Client: The target is a bacterial cytoplasmic protein, or possibly one domain of it: MEDLVPDPRYLLRLAKTTMPYGKYLGTLLVDLPEPYLVWMRQKGFPAGELGAMLQCIYEVKVNGLEYLFDPLRRR

The starting nanobody, numbered sequentially along the chain, is: EVQLLESGGGLVQAGDSLRLSCAASGRTSSLGFSGWFRQAPGKEREFVAAISQSGIFTYYADSVKGRFTISRDNAKNTVYLQMNSLKPEDTAIYYCAAARNGTISAARDPNYYDYWGQGTQVTVSS

A model of the two together, with the target as the first chain:
């Protein structure tokens, strides 16, 4: 899939961002369970940058593309 | 329900550029992918480009790669197709489409898409 290399700076920011509230407070967005992301999408992701990042994480997880974060997760 | 409205088509000369817009209204938060397809007279509808809801994933048909760019502005619920270096073989009706399912492997398949616009004509003269 030719266009699966997104902007590295954005990927890095996604990889370091934690959930600011709720059941998964403090959990990295990339570590949120897919069922939780599915539920949030059905309800509507929050407005603003957090919602945009959650939409991206949702897309990565439902398409089995979590490997895009492997080089960024652990130093 | 989602409604799609294309604009920006027209008559241009070979080598020119043109930008198509696809404005979405309704329950756009349920969309996973948006795409552009085209149909020339006597031919089947052909995949052109697709973009995921976040904008992070994009796909192009080989015939347009390097010349066309798909993008989106989620604040405006609008998807764009920037068409550069246009050729007479790009002449077609261009359709905007959107799908609720976010499955990348099906983004090139017109049967995957749940919503369709009415189309905008692009004509490229030699």

Consultant: Every structure and binding change here is a computer prediction, not a measurement.

Client: Is binding diminished by editing the nanobody from S to D at position 30, L to V at 31, T to F at 58 and Y to S at 59?

Consultant: No, predicted binding is about the same, so the start remains the reference. In CDR1, position 30 keeps its backbone hydrogen bond to target R41, which 31 still only brushes. In CDR2, F58 gains a backbone bond to target L4, while 59 loses its faint touch there.

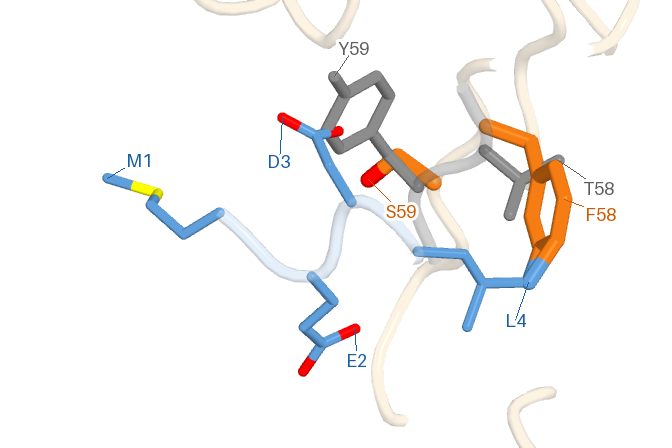
The edits at 58 and 59 near target M1, E2, D3 and L4, with old side chains gray, new ones orange and target residues blue. Each close-up shows one of several predicted models, with close polar atoms joined by dashes; a bond that most other predictions lack is treated as absent in the text.

Client: What is the verdict on S to N at position 54 with I to V at 104?

Consultant: Far looser, by prediction, with no reliable bound structure. In the reference, S54 rests against target Q55 and C56 and hydrogen-bonds to E59, while I104 in CDR3 lies against target N63. Asparagine may crowd the serine's site, but either edit could be responsible.

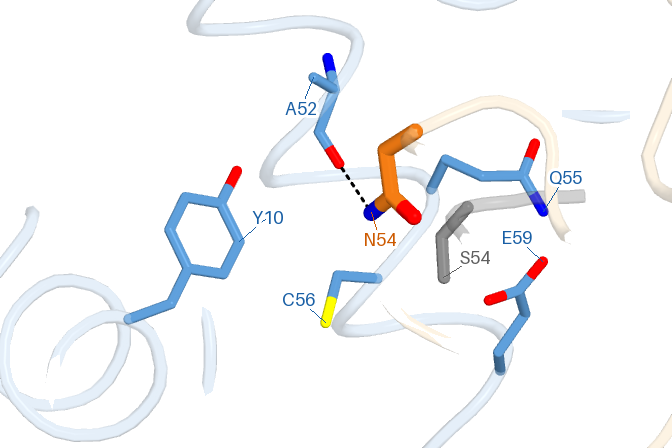
S to N at 54, beside target Q55, C56 and E59.

Client: Does I to V at position 56, with T to K at 103, undermine the reference?

Consultant: No, it improves predicted binding and becomes the reference. The smaller V56 keeps isoleucine's contacts with target P6, Y10 and C56. K103 grazes target V62 as well as N63, and framework K65 gains a salt bridge to target D3. That may help, though neither edit is isolated.

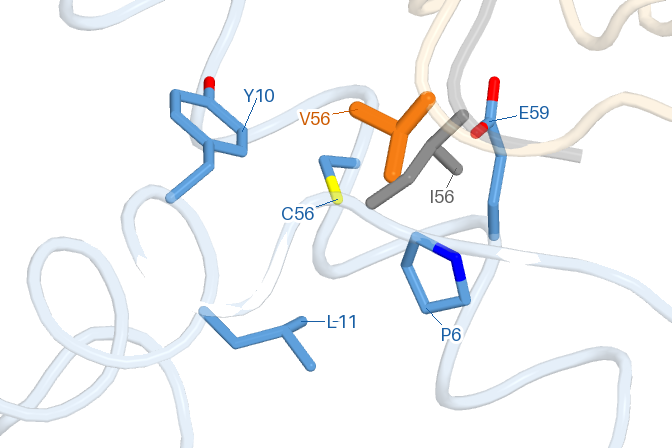
I to V at 56, near target P6, Y10 and C56.

Client: Would S to K at position 52 and V to W at 56 tighten or loosen the grip?

Consultant: Loosen it greatly, the prediction says, and the docking is uncertain. S52 hydrogen-bonds to target E59, and V56 nestles against target P6, Y10 and C56. Lysine complements glutamate's charge, but both replacements may be too bulky.

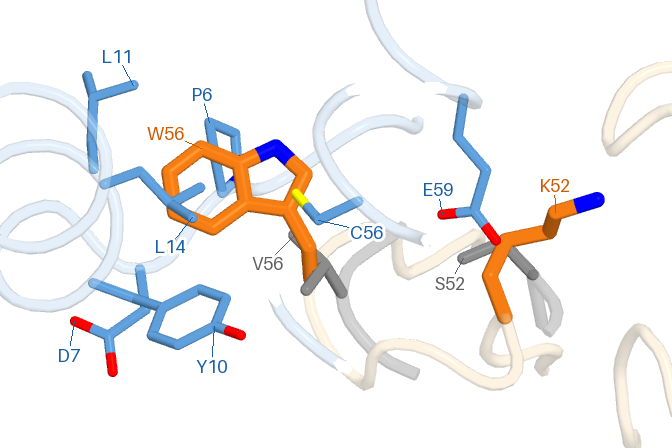
The edits at 52 and 56, near target P6, Y10, C56 and E59.

Client: Is binding diminished with S to T at position 30 and S to R at 54?

Consultant: Yes, sharply in the prediction, with no dependable complex. S30 binds target R41 through its backbone, which threonine shares. I therefore suspect arginine more, since it removes the serine hydroxyl that bonds to target E59.

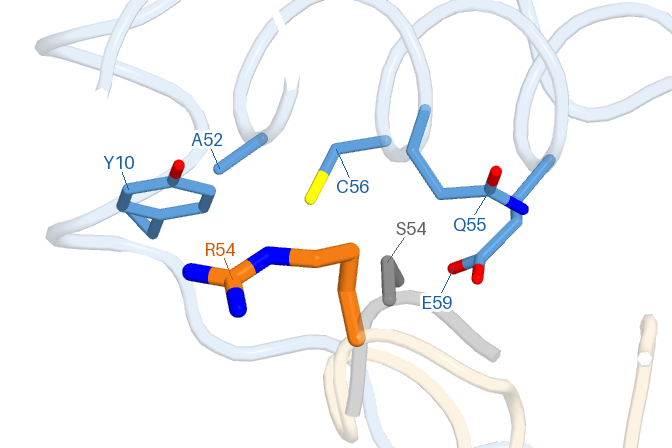
S to R at 54, with target Q55, C56 and E59.

Client: Tighter, looser or the same for G to N at position 32 and I to E at 104?

Consultant: Looser, as modelled. N32 in CDR1 only skims target Y58, E59 and N63, where glycine skimmed R41 and E59. E104 holds target N63 but loses isoleucine's contact with L4, and the nanobody's G102 loses its backbone bond to N63. A charge may suit that partly hydrophobic spot poorly.

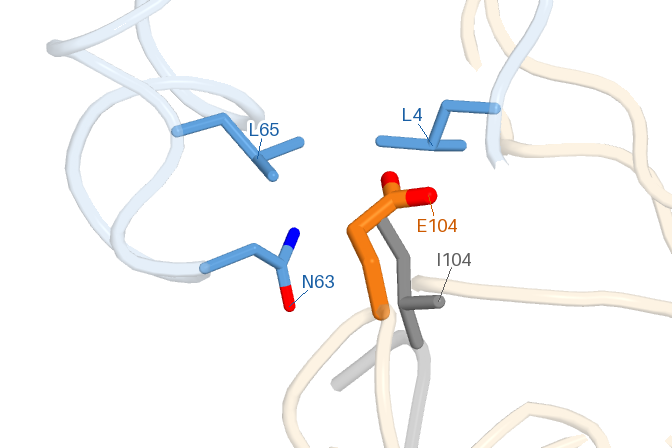
I to E at 104, near target L4, N63 and L65.

Client: Does S to R at position 54, with Y to I at 59, undermine the reference?

Consultant: Yes, predicted binding falls steeply and no clear placement emerges. Arginine again displaces the serine that bonds to target E59, and isoleucine removes a ring lying against target D3 and L4. Its recurrence adds suspicion to R54.

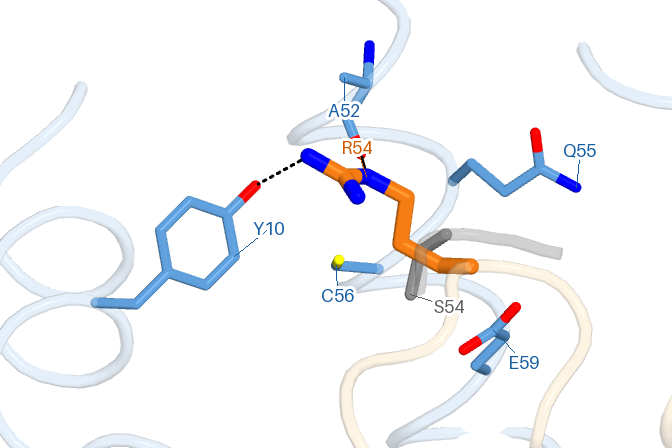
S to R at 54, near target Y10, C56 and E59.

Client: How does the grip respond to S to W at position 30, S to L at 54, G to L at 102 and I to H at 104?

Consultant: It is predicted to loosen greatly, with no trustworthy structure. In the reference, these positions hydrogen-bond to target R41, E59 and N63. Leucine cannot replace the S54 hydroxyl, and the added bulk may clash, but blame cannot be assigned.

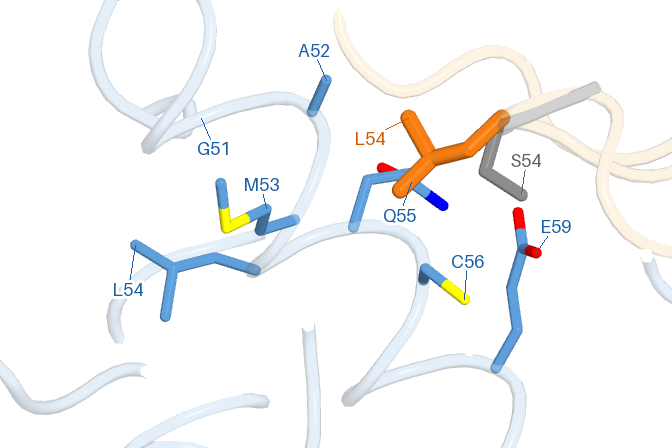
S to L at 54, laid onto the reference's pose near target Q55, C56 and E59.

Client: Is binding diminished with G to P at position 102 and I to L at 104?

Consultant: No, predicted binding is enhanced, and this mutant becomes the reference. Both positions keep their backbone bonds to target N63. P102 adds packing against target Y58 and V62, and the nanobody's R108 gains a salt bridge to target D3, although L104 no longer packs against L4. Proline plausibly fills space and stiffens CDR3.

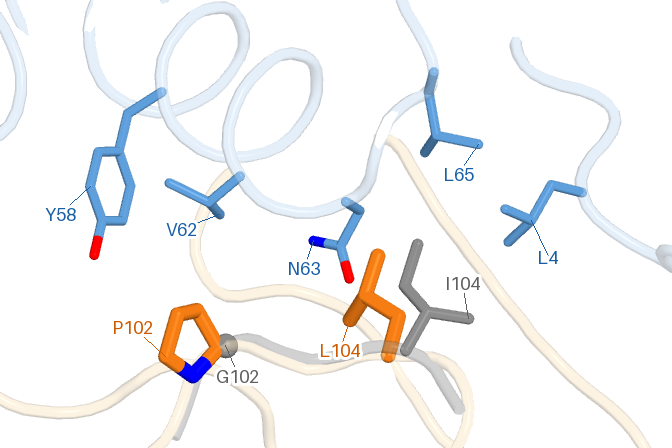
The edits at 102 and 104, near target Y58, V62 and N63.

Client: What is your verdict on F to Y at position 57 with P to G at 102?

Consultant: Much looser in the model, with no settled binding position. F57 in CDR2 sits among target P6, E59, V60, L65 and L68, and glycine gives up proline's packing on Y58 and V62. Earlier designs dock with G102, so I suspect tyrosine's hydroxyl fits this largely nonpolar pocket badly.

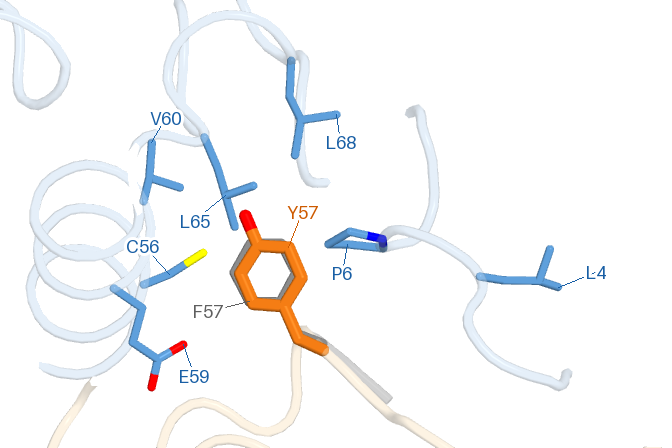
F to Y at 57, among target P6, V60, L65 and L68.

Client: Does F to L at position 57, with L to V at 104, undermine the reference?

Consultant: Yes, severely, by prediction. The nanobody shifts, and L57 keeps only target L65 from the ring's contacts. V104 still holds target N63, but V56 loses target Y10 and R108 loses its salt bridge. Leucine seems not to fill the pocket.

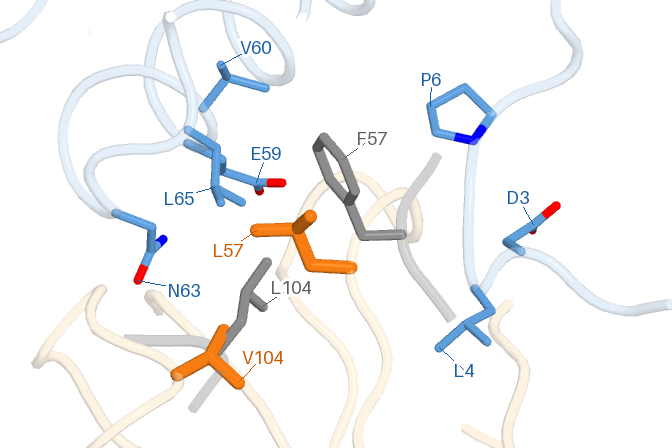
The edits at 57 and 104, near target P6, N63 and L65.

Client: Would S to R at position 54 and F to L at 57 tighten or loosen the grip?

Consultant: The predicted grip is far looser. R54 finds room against target A52, Q55, C56 and E59, but lacks serine's side-chain hydrogen bond. L57 picks up target N63 while losing V60 and L68. Nearby, V56 gains a backbone bond to target D7 but leaves P6. The new contacts apparently cannot replace the old.

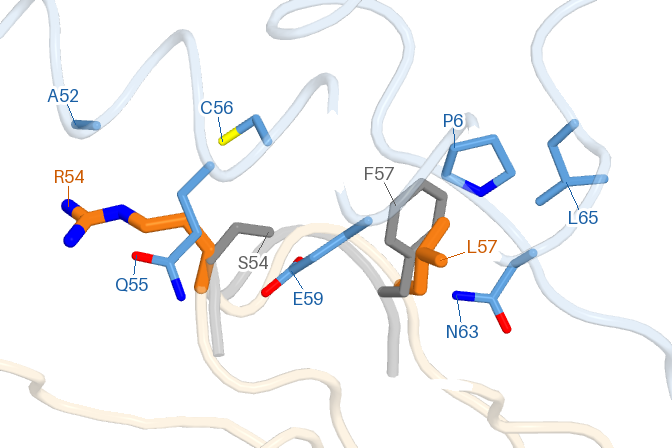
The edits at 54 and 57, near target C56, E59 and L65.

Client: Is binding diminished with S to T at position 30 and F to L at 57?

Consultant: Yes, predicted binding is greatly diminished. T30 loses the backbone bond to target R41, and L57 gains target N63 but lets go of P6, V60 and L68. The repeated losses with leucine suggest that the ring matters, though it is never edited alone.

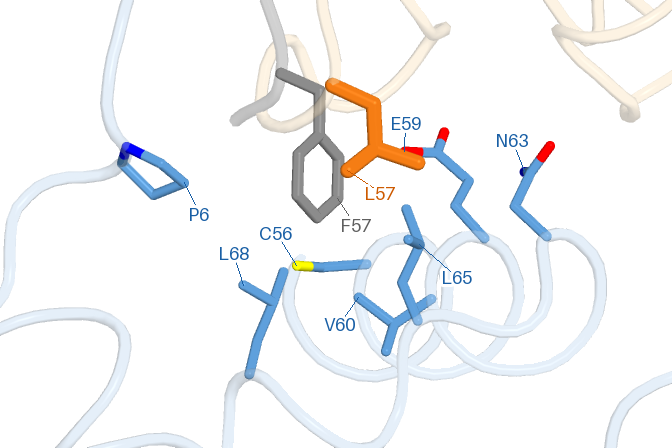
F to L at 57, near target P6, V60, L65 and L68.

Client: Tighter, looser or the same for S to E at position 52 and L to A at 104?

Consultant: Far looser as computed, with no credible docking. Glutamate replaces a hydrogen-bond donor to target E59 with a like charge, which probably repels it. Alanine also offers less surface than leucine to target N63.

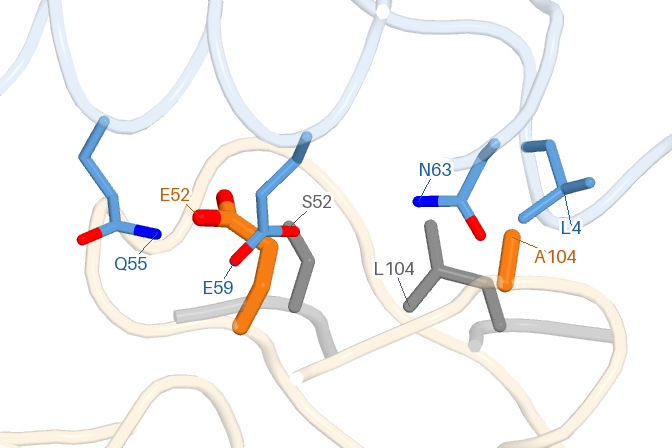
The edits at 52 and 104, beside target E59 and N63.

Client: Is the reference undermined by S to G at position 54, T to F at 58, P to S at 102 and L to N at 104?

Consultant: Yes, heavily, in the prediction. G54 keeps only its backbone bond to target E59, while F58, like threonine, just grazes target D3 and L4. S102 trades packing on target Y58 and V62 for a hydrogen bond to R41, and N104 adds one to N63. The lost packing and S54 hydroxyl seem to outweigh these polar gains.

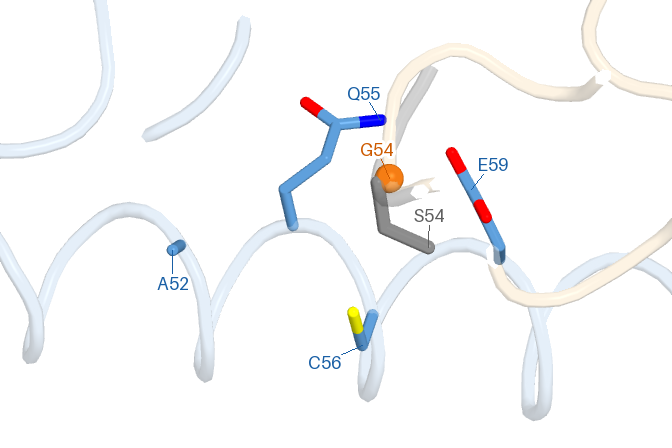
S to G at 54, by target Q55, C56 and E59.

Client: Would the grip tighten or loosen with G to D at position 32, F to I at 33, Q to R at 53 and Y to F at 112?

Consultant: It is predicted to tighten, making this the reference. Where glycine made only glancing contact, D32 forms a salt bridge with target R41 and a hydrogen bond to Q55. R53 keeps glutamine's hold on target Q55 and E59, though its charge lies near R41. The backbone bond to R41 passes from the nanobody's S30 to S29. Positions 33 and 112 make no lasting contact before or after. D32 is the likeliest contributor, but it is not isolated.

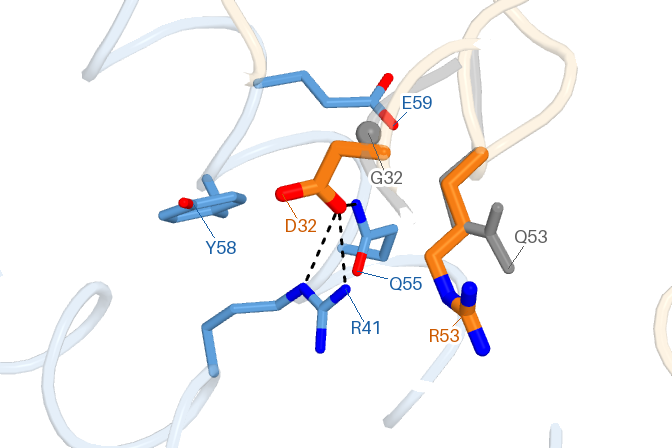
The edits at 32 and 53, near target R41, Q55 and E59.

Client: Is binding diminished with D to Y at position 32, S to I at 52, V to I at 56 and F to L at 57?

Consultant: Yes, predicted binding drops far, and the nanobody shifts. Y32 lies against target R41 without the salt bridge, and I52 touches target E59 without the hydrogen bond. I56 keeps only target C56, and L57 holds just N63 and L65. Both polar pairing and nonpolar fit seem to suffer.

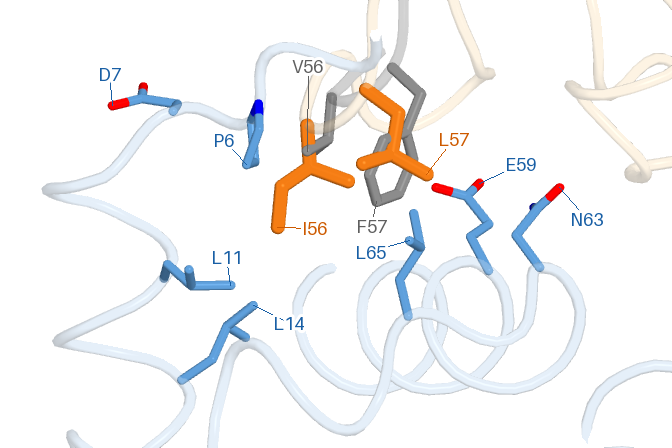
The edits at 56 and 57, near target P6, E59 and L65.

Client: Which design is best overall?

Consultant: The mutant combining D32, I33, R53, V56, P102, K103, L104 and F112, predicted to bind far better than the start, with a confidently modelled interface: EVQLLESGGGLVQAGDSLRLSCAASGRTSSLDISGWFRQAPGKEREFVAAISRSGVFTYYADSVKGRFTISRDNAKNTVYLQMNSLKPEDTAIYYCAAARNPKLSAARDPNFYDYWGQGTQVTVSS

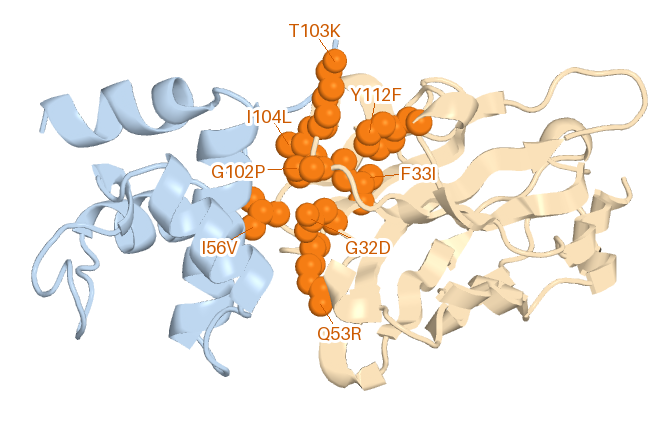
The whole final complex, target pale blue and nanobody pale orange, with side chains that differ from the start as orange spheres.

Client: What does this target want from a binder?

Consultant: The predictions favor a CDR2 with small hydroxyl side chains at 52 and 54, both bonding to target E59. They favor a compact hydrophobic residue at 56, against target P6, Y10 and C56, and phenylalanine at 57, in the pocket lined by target V60, L65 and L68. In CDR1, an acid at 32 suits target R41. In CDR3, proline at 102 covers target Y58 and V62, while leucine or isoleucine at 104 rests on N63, with both backbones bonding to it.

The predictions argue against replacing either CDR2 serine, putting leucine or tyrosine at 57, adding great bulk at 56, or making 104 small or polar. Since every mutant combines edits, these preferences are inferences.